# Fitting a minibinder to a charged helical surface

The target, a bacterial four helix bundle protein, poses a mixed chemical problem. Its binding site has a small hydrophobic patch set among arginines and lysines, with a loop trailing off one end. Covering nonpolar surface is generally favorable, but stripping water from the neighboring charges costs energy that a binder has to repay.

The target sequence is: MGHKGFKDLAVWQKAKDLAVSIYRISNSEMKSVDFGLRDQVRRSAVSVASNLAEGDERDTDKESVRYFFIAKGSVAELRTQLQIAHESGYLNGTMYETLEKEYSTLGKRIGKLIQARRTSPRL

The starting minibinder sequence is: QRYDLDPDSPEGRALVRRFREEARERLRNGEYDEDDDPEKADEVLFLSAAFEYFLGEGVSPDEAYDLALEVFDAFVALLRQ

All structures and binding outcomes here are predictions, with no measured affinities behind them.

At the start, helices 2 and 3 of the binder cover the patch. Binder residues V44, L47 and Y65 surround target F69, while binder F51 and P61 rest against target I70. Each trial makes one change to the best design so far and is compared with that design.

## Helices 2 and 3 around target F69 and its flanking arginines

Trial 1 changes L to E at position 69, and predicted binding is stronger. The leucine, on helix 3, has no lasting contact with the target, whereas the glutamate forms a salt bridge with target R118. The gain probably comes from placing a negative charge within reach of this arginine. E69 is carried forward.

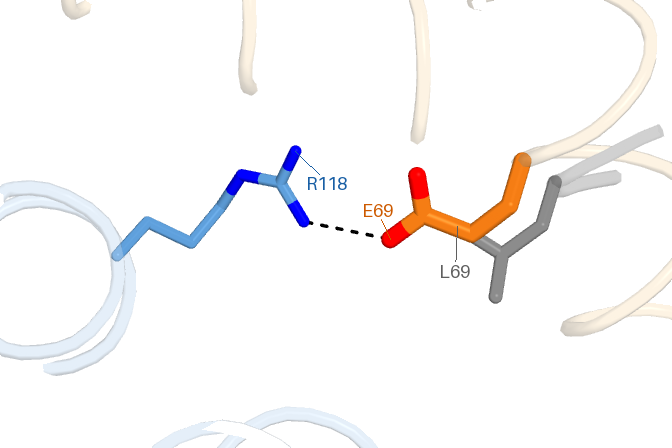
L to E at position 69 beside target R118, with the old side chain in gray, the new one in orange and the target in blue. Each close-up shows one of several predicted models, with close polar atoms joined by dashes; a bond that most other predictions lack is treated as absent in the text.

In trial 2, Y to F at position 65 leaves predicted binding about the same. Both rings lie against target V65, R66 and F69, and binder V44 gains a contact with target G111. The tyrosine hydroxyl therefore seems dispensable at this helix 3 position. A tie does not replace the best design so far, so Y65 stays.

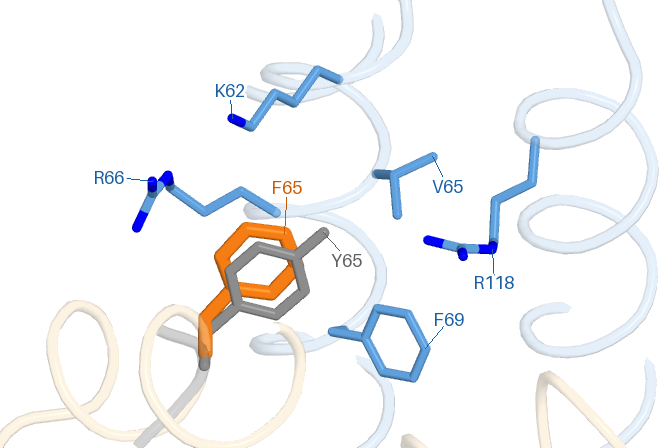
Y to F at position 65, with target K62, V65, R66, F69 and R118.

Trial 3, S to N at position 48, gives a poorer predicted binder. The serine on helix 2 hydrogen bonds to target K72, but asparagine only grazes that lysine and target F69. Binder V44 also loses its packing against target F69, and binder G30 its backbone hydrogen bond to target K108. The larger amide may fit badly enough to shift the interface. S48 is retained.

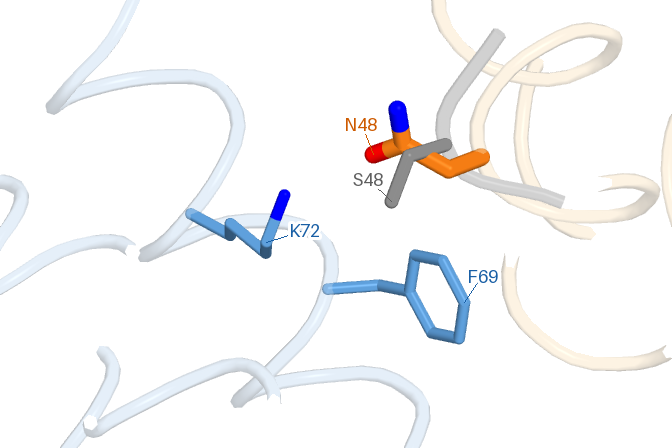
S to N at position 48, with target F69 and K72.

Changing D to T at position 62 in trial 4 is predicted to destabilize the complex. The aspartate on helix 3 holds target R66 through a salt bridge and a backbone hydrogen bond. Threonine makes neither and merely brushes target R66 and I70, and the same G30 and V44 contacts disappear from the binder. The loosened hold on the arginine is a likely cause, and D62 stays.

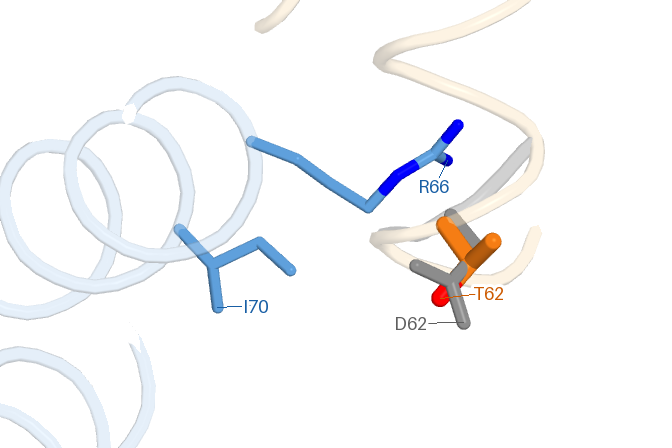
D to T at position 62, with target R66 and I70.

Trial 5 changes E to T at position 69, and predicted binding is weaker. A short, neutral side chain cannot reproduce the salt bridge to target R118, which plausibly explains the loss. The variant cannot be placed reliably on the target, however, so its contacts are unknown. E69 remains.

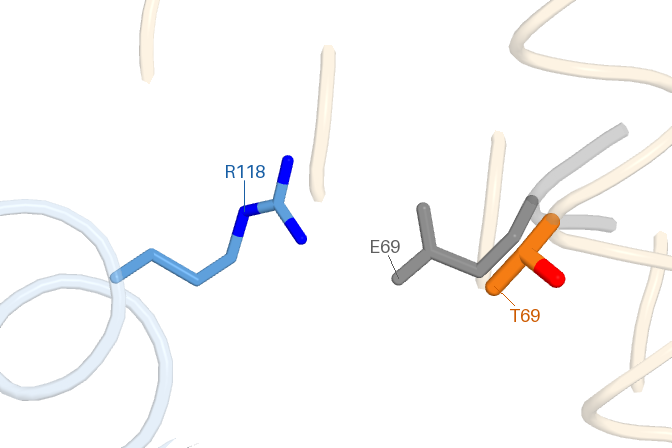
E to T at position 69, with target R118.

Trial 6, L to R at position 47, produces a far poorer predicted binder. The leucine on helix 2 nestles against target F69 and R118. The variant's binding arrangement is uncertain, but arginine would presumably spoil a hydrophobic contact while bringing positive charge close to target R118. The change is dropped.

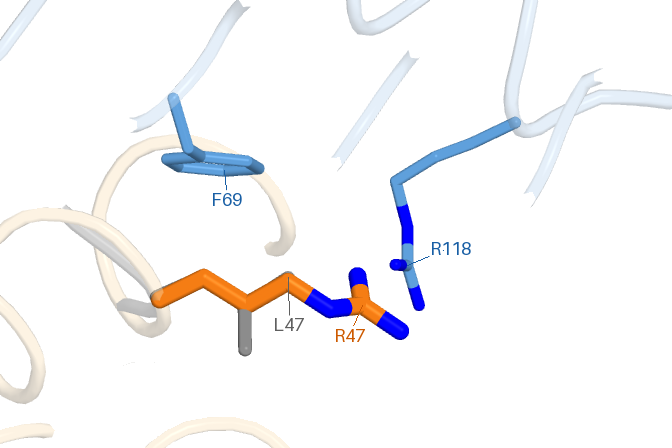
L to R at position 47, laid onto the earlier design's pose, with target F69 and R118.

With E to W at position 69 in trial 7, predicted binding is far weaker. Tryptophan removes the charge that pairs with target R118, and no dependable model of the complex emerges. Since threonine also removes that charge at a smaller cost, the bulky ring may add a problem of fit. The glutamate is kept.

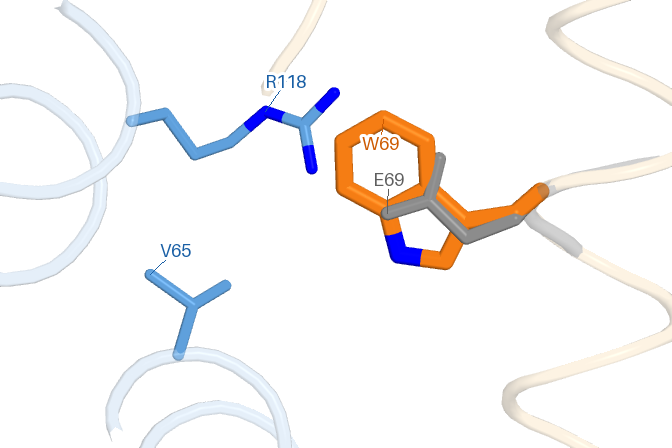
E to W at position 69, overlaid on the earlier design's pose, with target V65 and R118.

Trial 8 changes Y to Q at position 65 and is predicted to be harmful. Glutamine still lies against target R66 and hydrogen bonds to it and to the backbone of target K62, but it gives up the ring's packing against target V65 and F69. Among other shifts, binder V44 leaves target F69 and binder S48 loses its hydrogen bond to target K72. Given that phenylalanine is tolerated, aromatic packing appears to be worth more here than added hydrogen bonds. Y65 stays.

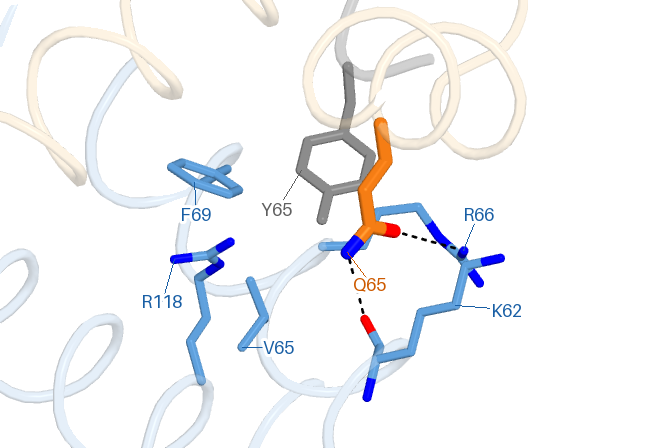
Y to Q at position 65, with target K62, V65, R66, F69 and R118.

## Along the binder's helices, from the target's tail to its central patch

Trial 9, D to L at position 42, yields a better predicted binder. Neither residue at this helix 2 position touches the target consistently. Elsewhere, binder D35 gains a salt bridge with target K112 and binder E43 settles against target R118, while binder D36 loses a hydrogen bond to target Q115. These contacts offer no clear explanation. Leucine favors helices more than aspartate does, so it may steady the binder itself. L42 is carried forward.

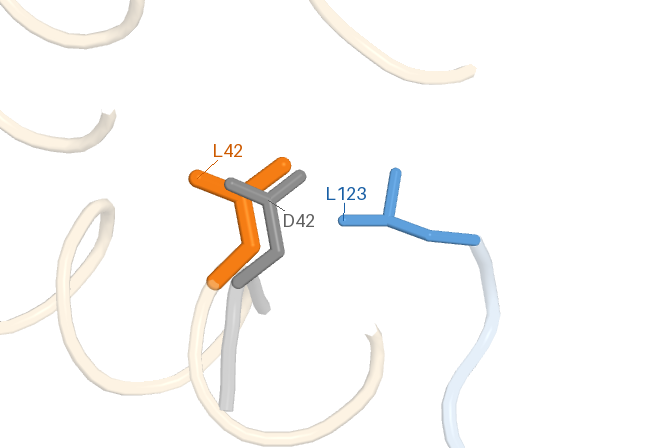
D to L at position 42, with target L123.

In trial 10, D to H at position 62 is predicted to be harmless, though no improvement. Histidine loses the salt bridge to target R66 but keeps the backbone hydrogen bond and lies against target R66, Y67 and I70. In the binder's loop, D36 regains its bond to target Q115 and D35 loses its bridge to target K112. Packing and the preserved backbone bond may make up for the missing charge, a compensation that threonine lacks. The design keeps D62.

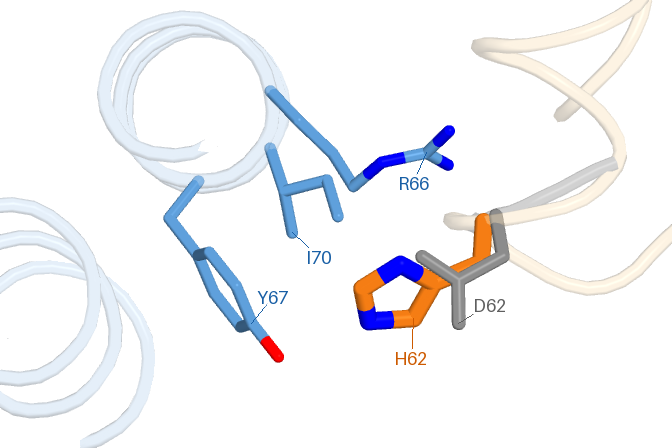
D to H at position 62, with target R66, Y67 and I70.

Predicted binding is weaker when trial 11 changes F to V at position 72. The phenylalanine on helix 3 only skims target R118. Valine contacts target L123, as does binder F46, and binder V76 meets target R122. However, binder D35, V44 and S48 lose their respective contacts with target K112, F69 and K72. The large ring may support the binder's shape in a way that extra contacts with the tail cannot replace. F72 is retained.

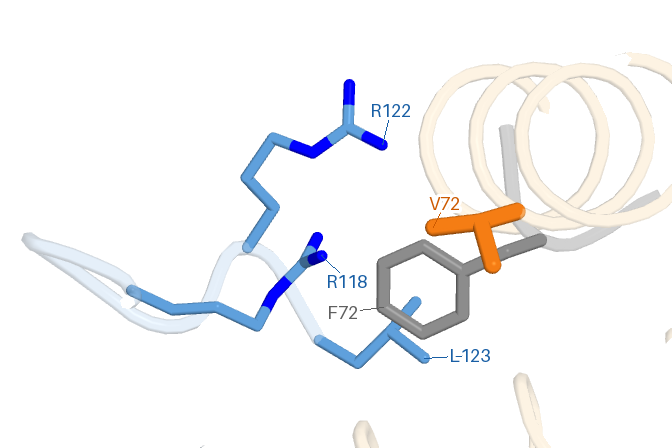
F to V at position 72, with target R118, R122 and L123.

Trial 12 changes L to R at position 55 and is predicted to stabilize the complex. The leucine on helix 2 has no persistent partner on the target, but arginine reaches target E77 and forms a salt bridge. Although the site is mostly basic, this spot is acidic, and the local match probably accounts for the gain. R55 joins the best design so far.

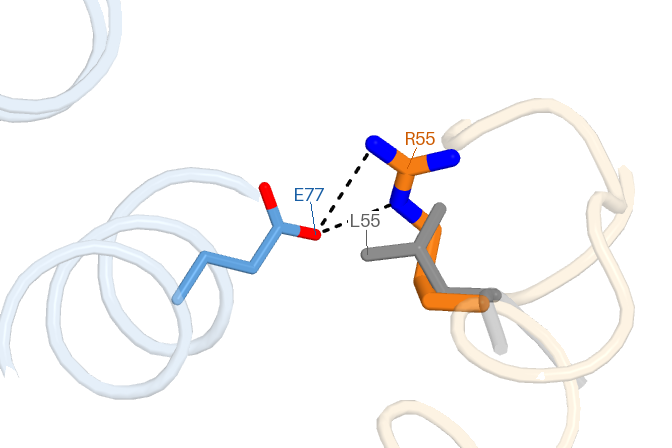
L to R at position 55, with target E77.

For F to L at position 51, in trial 13, predicted binding is essentially unchanged. The ring on helix 2 covers target I70 and G73, whereas leucine leans on target F69. Binder R26 moves near the like-charged target K72, and the salt bridge to target K112 passes from binder D35 to D36. One hydrophobic contact seems able to stand in for another. F51 stays.

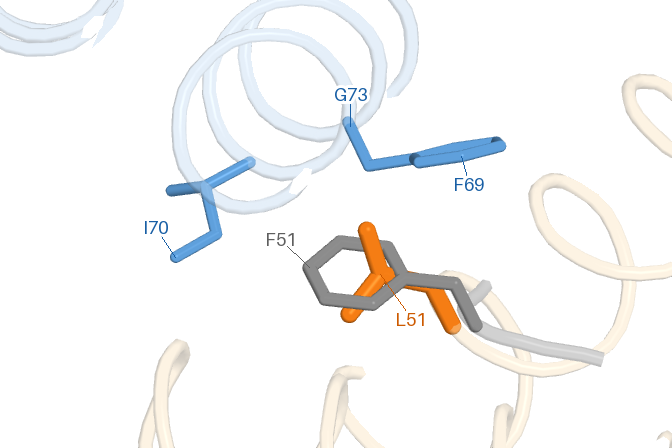
F to L at position 51, with target F69, I70 and G73.

## The binder's loop and the rim of the interface

Trial 14, Y to E at position 32, is predicted to be helpful. The tyrosine, in the loop before helix 2, hardly reaches target K108. Glutamate instead forms a salt bridge with target K72 and a hydrogen bond with target Q115. Binder D33 and K40 also gain hydrogen bonds to that glutamine residue, and binder D36 trades its packing for the bridge to target K112 previously made by binder D35. An acid likely suits these lysine-rich surroundings and helps seat the loop. E32 is carried forward.

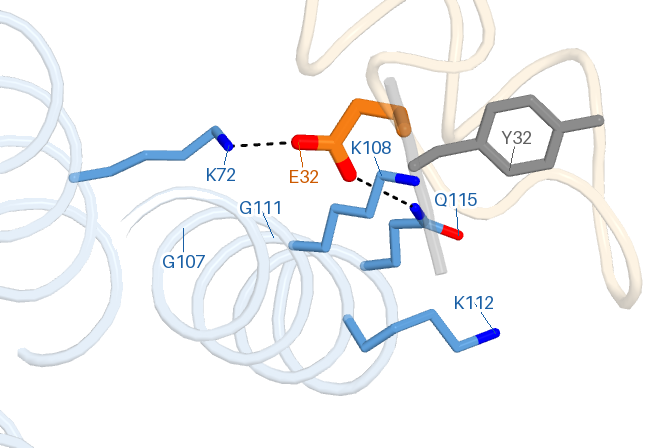
Y to E at position 32, with target K72, G107, K108, G111, K112 and Q115.

Changing V to Y at position 76 in trial 15 makes a poorer predicted binder. The valine, late in helix 3, fits against target P121 and L123, while tyrosine contacts target P121 and R122. Binder L79 also loses target L123, and binder E43 no longer rests against target S120. The larger ring may displace the target's tail. V76 remains.

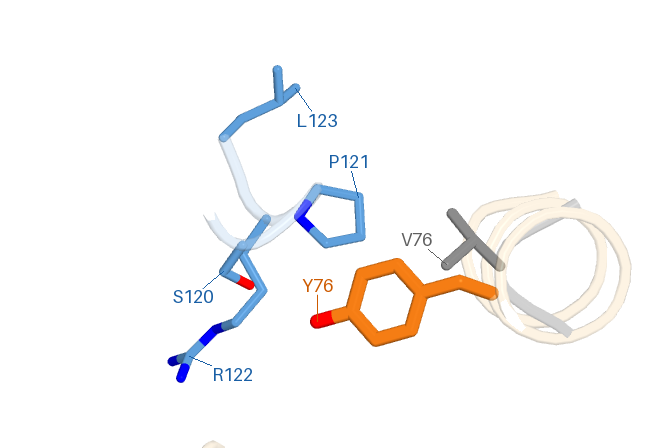
V to Y at position 76, with target S120, P121, R122 and L123.

Trial 16 changes R to Q at position 55, and predicted binding weakens. The salt bridge to target E77 disappears, and glutamine finds no stable contact in its place. Both leucine and glutamine fall short of arginine, which suggests that charge and reach matter more here than polarity alone. R55 is kept.

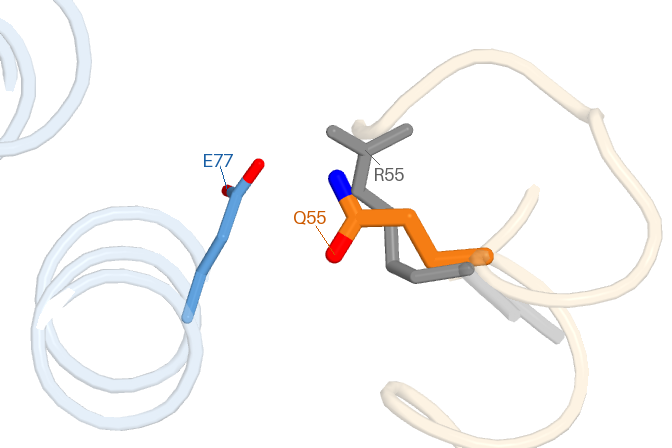
R to Q at position 55, with target E77.

In trial 17, E to F at position 43 is predicted to be neutral. The glutamate on helix 2 pairs with target R118 and hydrogen bonds to target S120, whereas phenylalanine sits against target P121. Binder F72 gains packing with target R118, and binder K40 loses its hydrogen bond to that residue's backbone. The nonpolar gains apparently offset the polar losses. E43 stays.

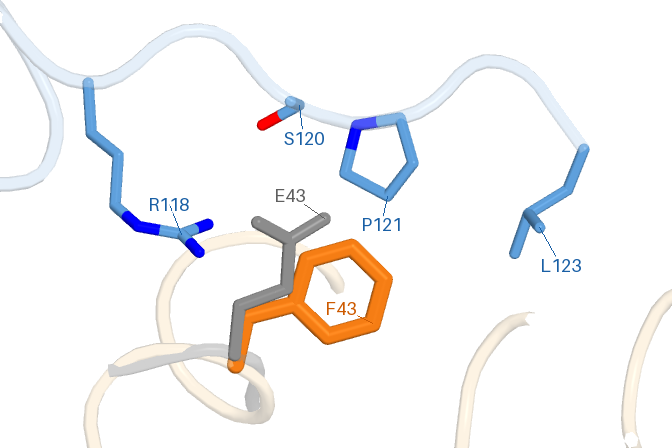
E to F at position 43, with target R118, S120, P121 and L123.

Trial 18, D to P at position 36, makes little difference to predicted binding. The aspartate's salt bridge with target K112 gives way to a glancing contact, and binder E32 and D33 lose their hydrogen bonds to target Q115. Binder D35 gains a backbone hydrogen bond to target K112, so the loop may compensate by rearranging. D36 is retained.

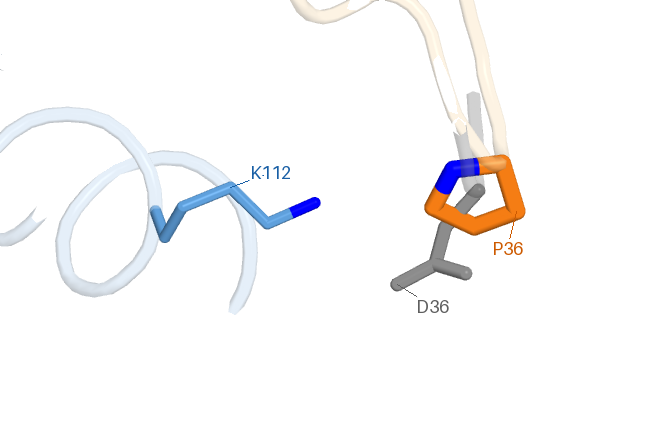
D to P at position 36, with target K112.

## The whole interface

The best design overall comes from trial 14 and is a far better predicted binder than the start. It combines Y to E at position 32, D to L at position 42, L to R at position 55 and L to E at position 69.

Its sequence is: QRYDLDPDSPEGRALVRRFREEARERLRNGEEDEDDDPEKALEVLFLSAAFEYFRGEGVSPDEAYDLAEEVFDAFVALLRQ

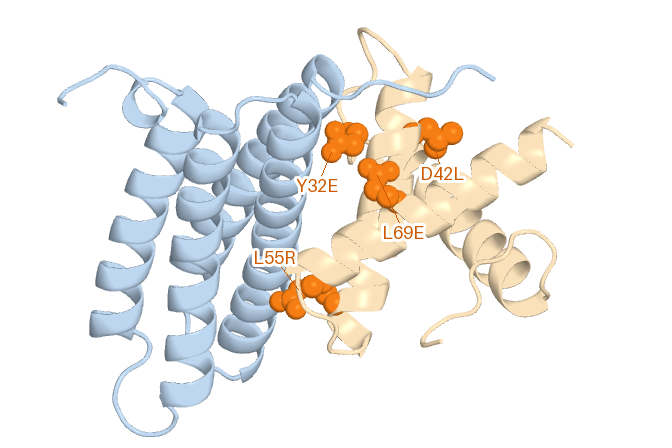
The final complex, with the target in pale blue, the binder in pale orange and the side chains that differ from the start as orange spheres.

The predictions favor a hydrophobic center over target F69 and I70, built from binder V44, L47 and P61, an aromatic ring at position 65, and phenylalanine or leucine at position 51. Around it, they favor charges matched to their local partners: binder E32 with target K72, binder E69 with target R118, and binder R55 with target E77. Binder D62 and D66 engage target R66, although histidine serves about as well at position 62. Some salt bridges are replaceable, as binder positions 36 and 43 also show, and leucine is preferred to aspartate at position 42 even without a direct contact.

The predictions disfavor arginine at binder position 47, glutamine at 55 or 65, threonine at 62, and giving up the acid at 69, especially for tryptophan. Size appears to matter as well: they prefer the small serine at 48 to asparagine, the compact valine at 76 to tyrosine, and the large phenylalanine at 72 to valine.